# Designing a minibinder against an AAA family ATPase

The surface this binder covers is a patchwork of helices and loops on an AAA family ATPase from Thalassobaculaceae. Exposed isoleucines and a tyrosine lie between an arginine- and aspartate-bearing loop and another loop that presents a histidine. The binder is a helical protein of 67 residues.

Target sequence: MSGSPGFLVILGGLPGTGKSSIGRELAARMPAQYLRIDTIEGTLRRIRPELGDLRDSGYCIAYALAADNLRLGHSVIADSVNPIEITRSAWRDVAKQVDTDFIEIEIFCSSPDTHRRRVEERWRAHDGSGVPDWEAVRNRHYEPWDSATVRIDTADATPAACAETLIERLRTAQPTS

Starting binder: MSAKKRRVIELAERLVDDPTDENLEAVVAALRDYLGPSGSEKSEREIRAAHKAGKEYISLFVYHFRR

In silico complex, binder last:
């Protein structure tokens, strides 16, 4: 292996769990490129509304950008919900195709009341635009993520505190399943 | 690409456009025909999960199934 390999951080979790806040805090504290599928899709919808249903476009663009950065030896933080195995395995395959390591990190909120409050606060802050309401989050199909080697509960911790915990875990341990 | 593999892809693309349970079961049957009953179990779980998760995930199934 080369002397300066990057690795892929695969984030997942439902909207309103604090996933993107943690992803940004990680990117501020470690040398990694932050890739957020919602940013890609939101930008496409804003600048090309005539495209309509984007289907898999945001995912495919993110995979390609992640692969480019990993090949250059940069670490990548991939921020998406990752609700089912298809997306989770696709991210693992990006890392495998470029022969880099990866770590799967599931972000969740163990307090239903806290989770709902965060979702509703975001909804109000965005005037209901571009973010899901509580019913959409509550009904979202999301499968158990058995292969995640790290699980972070945000119920009683700030995104900054969670990111500090993650950084320490990344320094002292190899990714394992 | 084999004719059976193309059939899976065609039916899965139809499922993207029209995500009915009938169209889902057509994809499942085509997967079994292409990969055999034992060989198709993983792909069957994947397309069923994608169907529950939404159209973009069915599109991702097609993207990855194609290679």
């Amino acid at each position: 292996m080369s002397g300066s390999p990057g690795f892929l951080v695969i984030l997942g979790g439902l909207p309103g769990t604090g996933k993107s806040s943690i992803g940004r805090e990680l990117a501020a504290r470690m040398p990694a490129q932050y890739l957020r599928i919602d940013t890609i899709e939101g930008t496409l919808r804003r600048i090309r509304p005539e495209l309509g249903d984007l289907r898999d476009s945001g995912y495919c663009i993110a995979y390609a950008l992640a692969a480019d950065n990993l090949r250059l030896g940069h670490s990548v933080i991939a921020d998406s919900v990752n609700p089912i195995e298809i997306t989770r395995s696709a991210w693992r395959d990006v890392a495998k195709q470029v022969d880099t390591d990866f770590i799967e990190i599931e972000i969740f909120c163990s307090s239903p009341d806290t989770h709902r409050r965060r979702v509703e606060e975001r909804w109000r802050a965005h005037d209901g635009s571009g973010v899901p309401d509580w019913e959409a989050v509550r009904n979202r199909h999301y499968e158990p993520w058995d292969s995640a080697t790290v699980r972070i509960d945000t119920a009683d911790a700030t995104p900054a505190a969670c990111a500090e915990t993650l950084i320490e875990r990344l320094r002292t341990a190899q990714p394992t399943s | 690409m084999s004719a059976k593999k193309r059939r899976v892809i065609e039916l899965a693309e139809r499922l993207v456009d029209d995500p009915t349970d009938e169209n889902l079961e057509a994809v499942v049957a085509a997967l079994r025909d292409y990969l055999g009953p034992s060989g198709s179990e993983k792909s069957e779980r994947e397309i069923r999960a994608a169907h529950k998760a939404g159209k973009e995930y069915i599109s991702l199934f097609v993207y990855h199934f194609r290679r």

The structures and binding effects described here all come from computation, and only experiments could confirm them. Each step makes one or more substitutions in the reference, meaning the best design so far, and is judged against it.

## Step 1: K52L

What happens when leucine replaces a lysine in the binder's third helix?

K52L is expected to enhance affinity. Both side chains rest against target H141, so the partner is unchanged. Leucine probably offers the histidine ring a better nonpolar surface than a flexible, charged lysine does. K52L joins the reference.

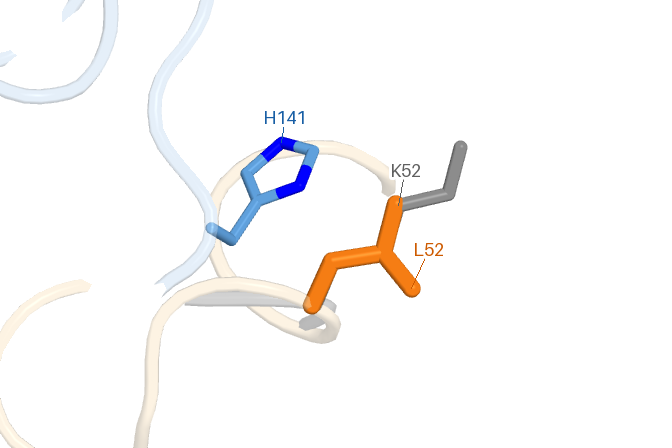
K52L beside target H141, with the old side chain in gray, the new one in orange and the target in blue. Each close-up shows one of several predicted models, with close polar atoms joined by dashes; the text follows the consensus of the predictions, so the two can differ.

## Step 2: Y63R

How does arginine compare with tyrosine near the end of the binder's fourth helix?

Predicted affinity rises with Y63R, which is carried forward. The tyrosine lies against target C60. Arginine preserves that contact and adds a salt bridge to target D56, the likely source of the gain: its long stem can pack while its charged tip reaches the carboxylate.

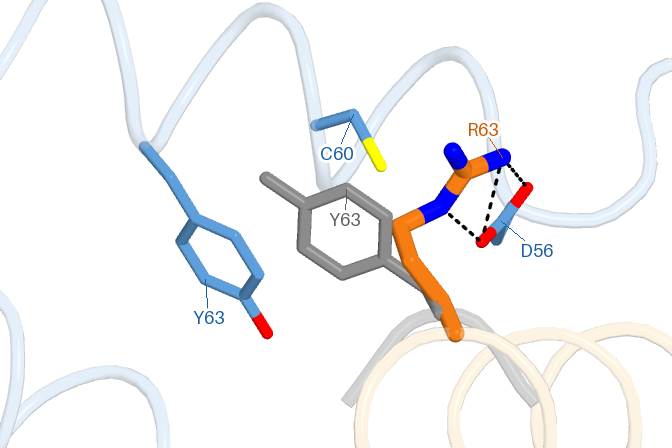
Y63R with the target's D56, C60 and Y63.

## Step 3: A49W

What follows when an alanine in the third helix becomes tryptophan?

A49W is expected to reduce affinity sharply and is dropped. Alanine sits against target I84, while tryptophan touches both I84 and target E143. Extra contact need not mean a better fit, and the large ring may keep the helix from settling close to the target.

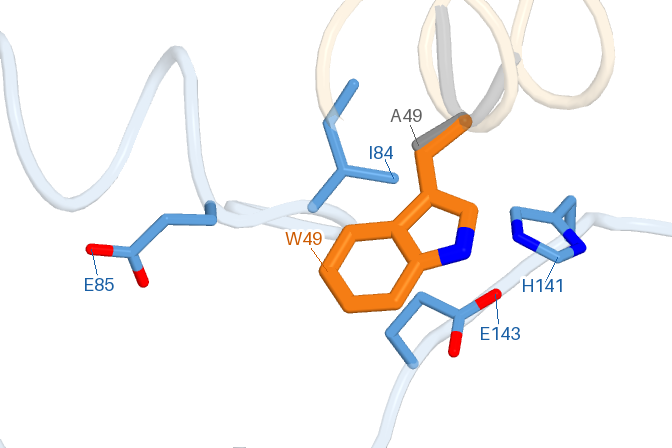
A49W among target I84, E85, H141 and E143.

## Step 4: A50L+Y57E

How does the binder fare with a leucine in the third helix and a glutamate in the fourth?

A large loss of affinity is predicted for A50L+Y57E, so the reference stands. Binder A50 only grazes target I84, but binder Y57 nestles among target Y59, P83, I84 and T87 and forms hydrogen bonds with target Y59 and R140. The variant cannot be placed reliably. Exchanging that ring for a charge is a plausible cause, although the leucine may contribute.

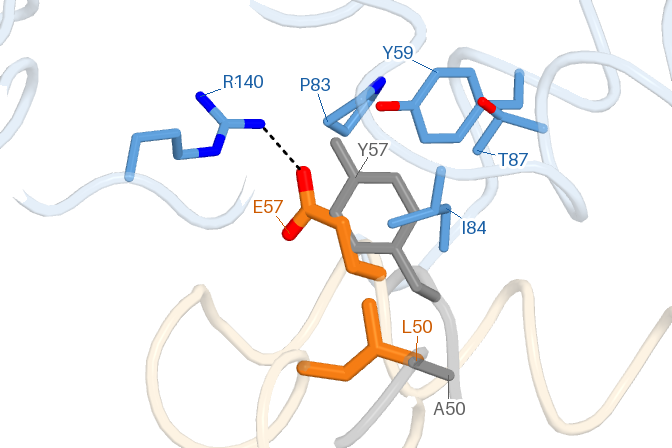
A50L+Y57E with target Y59, P83, I84, T87 and R140.

## Step 5: E46D+L52Y

What do a shorter acid and an aromatic ring do in the third helix?

E46D+L52Y should leave predicted affinity about where it is, and neither substitution is kept. Binder E46 has no stable partner in the reference, whereas aspartate meets target I86. Tyrosine lies against target H141 as leucine does. Position 52 may accept either side chain, though opposing effects of the two substitutions could also cancel.

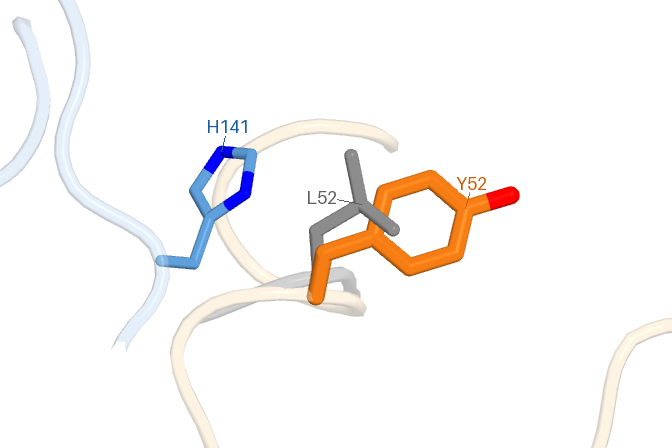
L52Y next to target H141.

## Step 6: A49F+E56H

What is the effect of phenylalanine in the third helix together with histidine in the fourth?

A49F+E56H is expected to reduce affinity greatly and is set aside. In the reference, binder A49 touches target I84, and binder E56 lies along target R55 and Y59. No dependable bound arrangement emerges for the variant. Phenylalanine may crowd the interface, as tryptophan appears to, but the loss of the glutamate could matter as much.

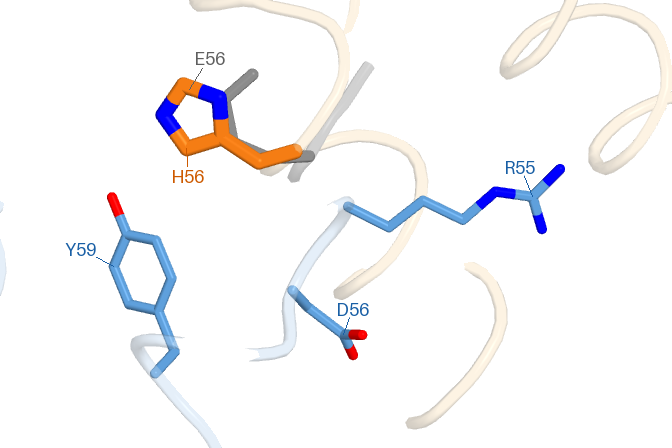
E56H with target R55, D56 and Y59.

## Step 7: A49G

What if binder position 49 loses its side chain altogether?

The computation gives A49G lower affinity, so alanine stays. Its methyl group presses on target I84, whereas glycine only skims target I84, H141 and E143. Glycine also tends to destabilize helices. With tryptophan faring even worse, the position appears to suit a small side chain that just fills the gap.

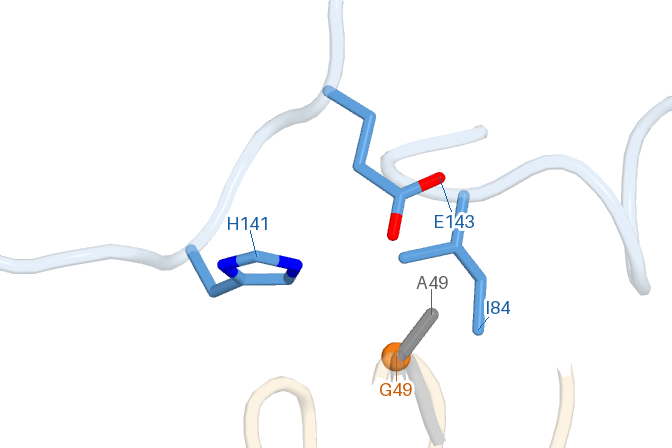
A49G near target I84, H141 and E143.

## Step 8: D17L+Y57L

How do leucines serve in place of a first-helix aspartate and a fourth-helix tyrosine?

Affinity is expected to fall steeply with D17L+Y57L, and the pair is discarded. Leucine can reproduce neither the salt bridge from binder D17 to target R55 nor the hydrogen bonds from binder Y57 to target Y59 and R140. The variant's position on the target is uncertain, and either loss could be responsible.

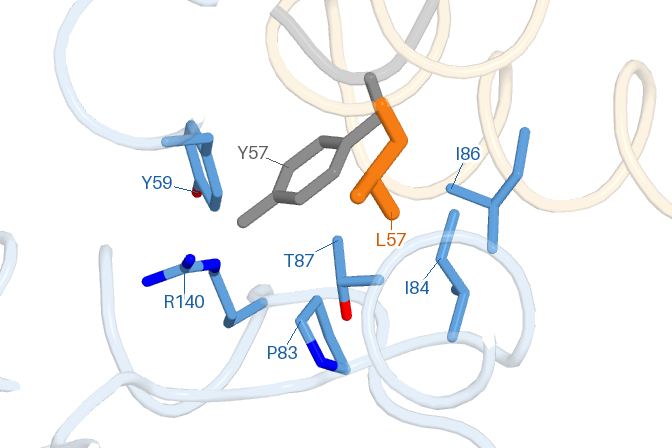
Y57L overlaid on the reference pose, with target Y59, P83, I84, I86, T87 and R140.

## Step 9: R67Q

What comes of changing the binder's C-terminal arginine to glutamine?

R67Q makes no appreciable difference to predicted affinity and is not adopted. Neither residue holds a lasting contact with the target from this terminal loop, which probably explains why removing the charge matters so little.

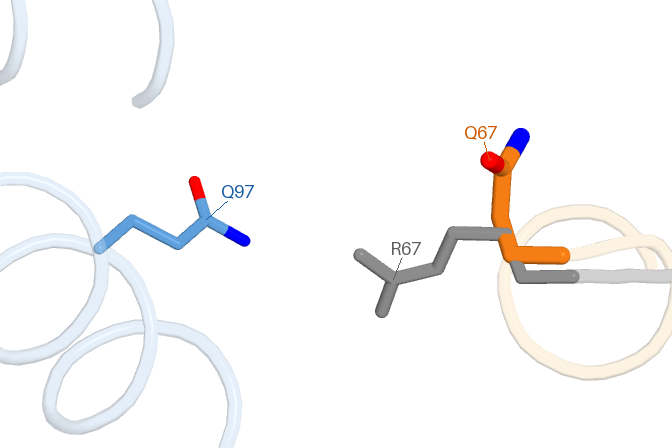
R67Q with target Q97.

## Step 10: Y57R

How does a tyrosine-to-arginine exchange play out at binder position 57?

Y57R is expected to reduce affinity severely, and the tyrosine is retained. The modelled variant finds no convincing way to sit on the target. Arginine can donate hydrogen bonds, but it lacks the aromatic ring that fits against target P83 and I84, and it would bring positive charge near target R140. Those surroundings may explain why the exchange favored at binder position 63 fails here.

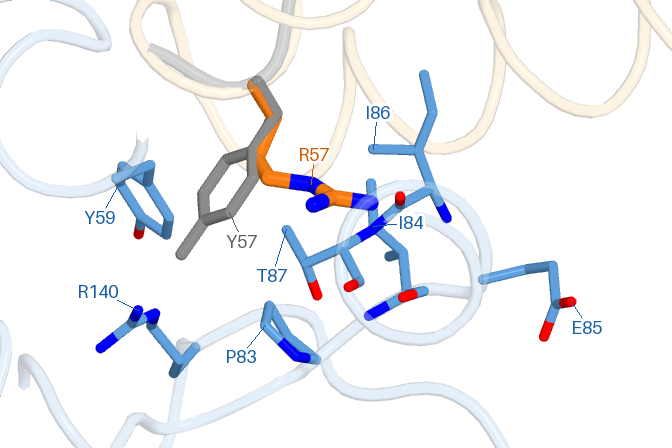
Y57R superimposed on the reference pose, with target residues including Y59, P83, I84 and R140.

## Step 11: E56S+R63Y

What results when the fourth helix takes a serine at 56 and regains its original tyrosine at 63?

E56S+R63Y brings a large predicted drop in affinity and is rejected. Serine still touches target R55 but loses the glutamate's contact with target Y59. Tyrosine keeps target C60 and gives up the salt bridge to target D56. Binder H64 now rests on target A90, evidently without compensating. Undoing step 2 probably accounts for some of the loss, while the serine's share is unresolved.

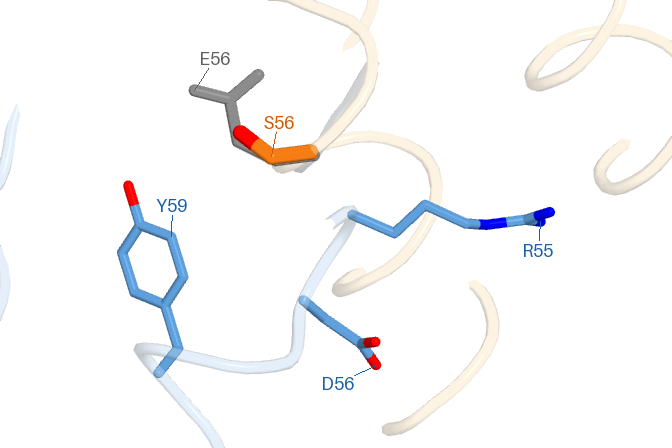
E56S beside target R55, D56 and Y59.

## Step 12: A53L+E56Y

How does the interface respond to larger side chains on either side of the turn between the third and fourth helices?

Much weaker binding is predicted for A53L+E56Y, leaving the reference unchanged. Beforehand, binder A53 sits against target I84, and binder E56 against target R55 and Y59. Afterward, the complex is too uncertain for contacts to be read. Crowding at either site is possible, as is a penalty for removing the acid.

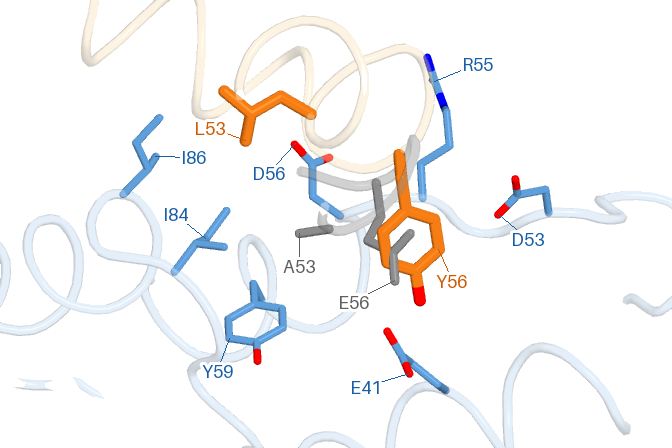
A53L+E56Y with target residues including R55, D56, Y59 and I84.

## Step 13: E56L

What does leucine do at binder position 56 when nothing else changes?

E56L alone is expected to reduce affinity greatly, so glutamate remains. Its contacts with target R55 and Y59 might suggest that a nonpolar residue would serve, yet the leucine variant has no well-defined placement. The negative charge may complement nearby target arginines even without a salt bridge. That reading also fits the paired steps with histidine, serine and tyrosine here.

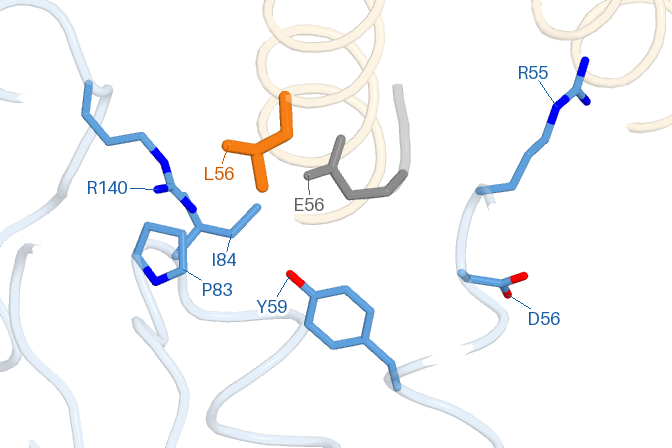
E56L laid onto the reference pose, with target residues including R55, Y59 and R140.

## Step 14: A53W

What happens with tryptophan in place of the alanine late in the third helix?

Predicted affinity falls far below the reference with A53W, which is not kept. Alanine's contact with target I84 gives way to packing against target P83, R140 and H141, plus a hydrogen bond to the H141 backbone. Binder S59 also gains a hydrogen bond to target D56, and binder L60 reaches target Y63.

However, binder Y57 loses its packing against target Y59 and its hydrogen bond to target R140, while binder E56 approaches the similarly charged target E41. The bulky ring seems to shift the binder, buying new contacts at the expense of more valuable ones.

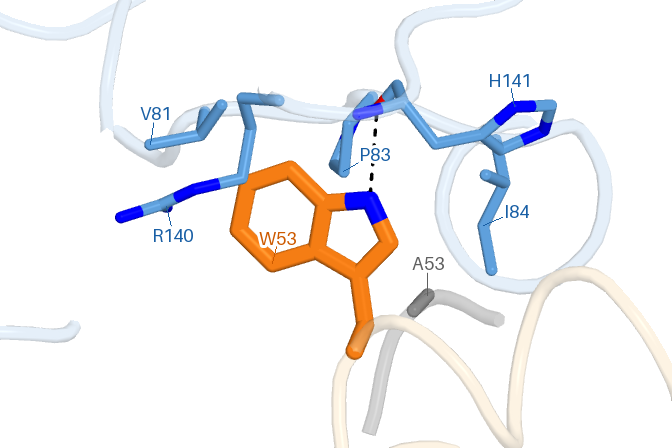
A53W among target V81, P83, I84, R140 and H141.

## Step 15: H64N

How does asparagine compare with histidine toward the end of the fourth helix?

With H64N, affinity is expected to hold roughly steady, and the reference is retained. Histidine brushes target I86 and A90, and asparagine brushes only I86. Neither polar side chain seems to contribute much against this nonpolar patch.

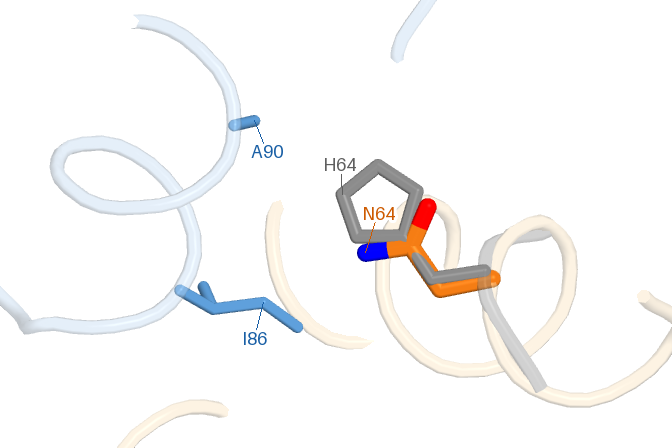
H64N near target I86 and A90.

## Step 16: E46D+H64L

What about leucine at that same position, combined with aspartate in the third helix?

E46D+H64L is expected to enhance affinity, and both substitutions enter the reference. Leucine settles against target I86, where histidine makes only glancing contact. Aspartate lightly touches target E85 and I86, whereas glutamate has no consistent partner. Binder L60 also trades target Y59 for T87. Hydrophobic contact from leucine is the likelier explanation, given the neutral result with E46D in step 5, but neither substitution is tested alone.

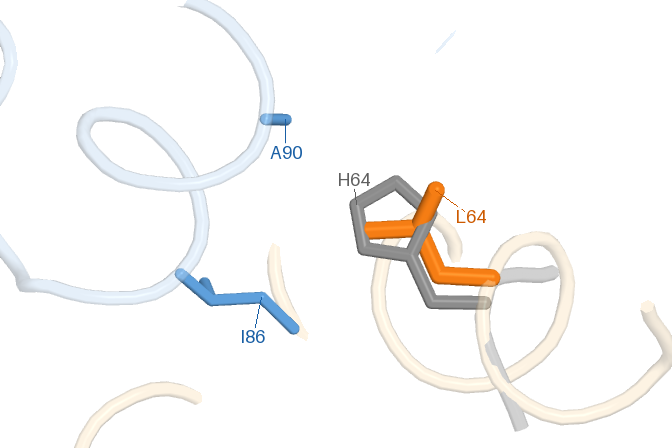
H64L with target I86 and A90.

## Step 17: L52K+L64P

What follows from restoring lysine at binder position 52 and placing proline at 64?

The prediction for L52K+L64P is a steep reduction in affinity, so both leucines stay. Lysine still meets target H141 but reverses the favorable first step. Proline loses hold of target I86 and, lacking a backbone NH, may distort the fourth helix. Binder L60 regains target Y59, apparently to little benefit. Both substitutions probably contribute.

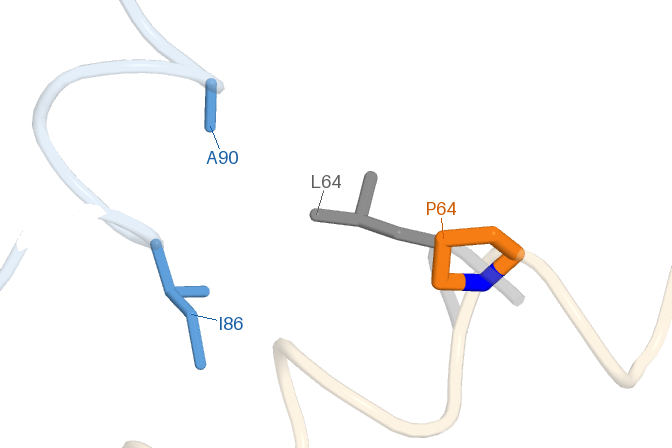
L64P beside target I86 and A90.

## Step 18: K55R+F61Y

How do two conservative substitutions in the fourth helix affect the design?

K55R+F61Y leaves computed affinity essentially level and is not carried forward. Arginine keeps the lysine's salt bridge to target D53, but its packing moves from D53 to the target's own R55, bringing like charges together. Tyrosine has a looser contact with target I86 than phenylalanine does.

Elsewhere, binder E13 loses its salt bridge to target R55, binder Y57 loses its hydrogen bond to target Y59, and binder E56 nears target E41. These changes look unfavorable and do not explain the neutral result.

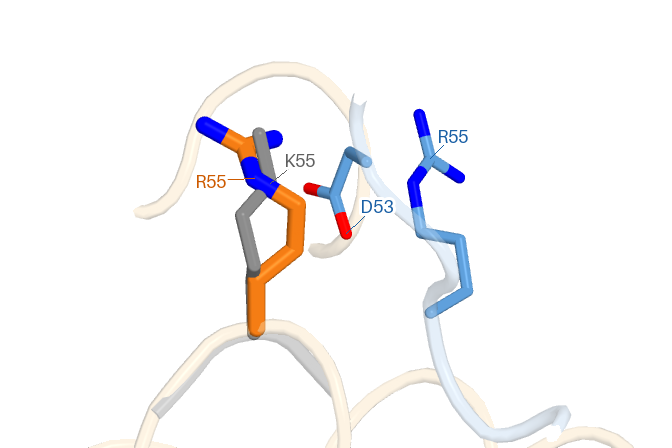
Binder K55R with the target's D53 and R55.

## The resulting design: E46D+K52L+Y63R+H64L

The best design overall comes from step 16. It is expected to have far higher affinity than the starting binder, and its interface is modelled with confidence.

Final binder: MSAKKRRVIELAERLVDDPTDENLEAVVAALRDYLGPSGSEKSERDIRAAHLAGKEYISLFVRLFRR

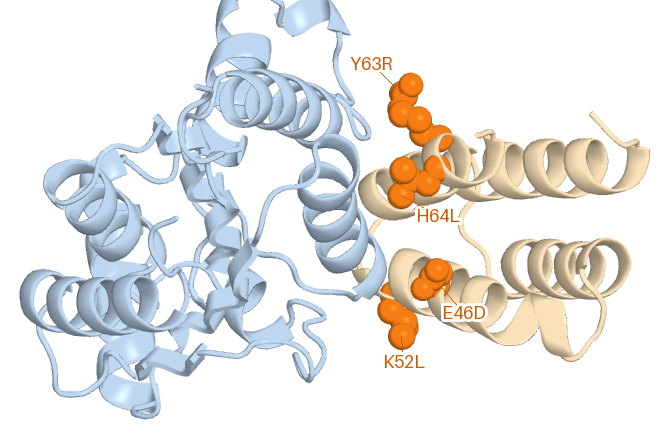
The whole final complex, with the target in pale blue, the binder in pale orange and the side chains that differ from the start as orange spheres.

## What this target wants from a binder

The predictions favor an interface built around binder Y57, whose ring packs among target Y59, P83, I84 and T87, with hydrogen bonds to Y59 and R140. They favor glutamate beside it at binder position 56, and alanines at 49 and 53, where the third helix closely approaches target I84.

Around this center, the preferred design sets nonpolar side chains against the target: binder L52 on H141, L60 on D56 and T87, and F61 and L64 on I86. Charged partners meet the target's charged loop, with binder R63 pairing with D56, K55 with D53, and E13 and D17 with R55. Of these charged residues, only R63 is supported by a single substitution.

The predictions argue against bulk at binder positions 49 and 53, glycine at 49, replacement of E56 or Y57, and probably proline at 64. They also warn against adding contacts that disturb the central tyrosine.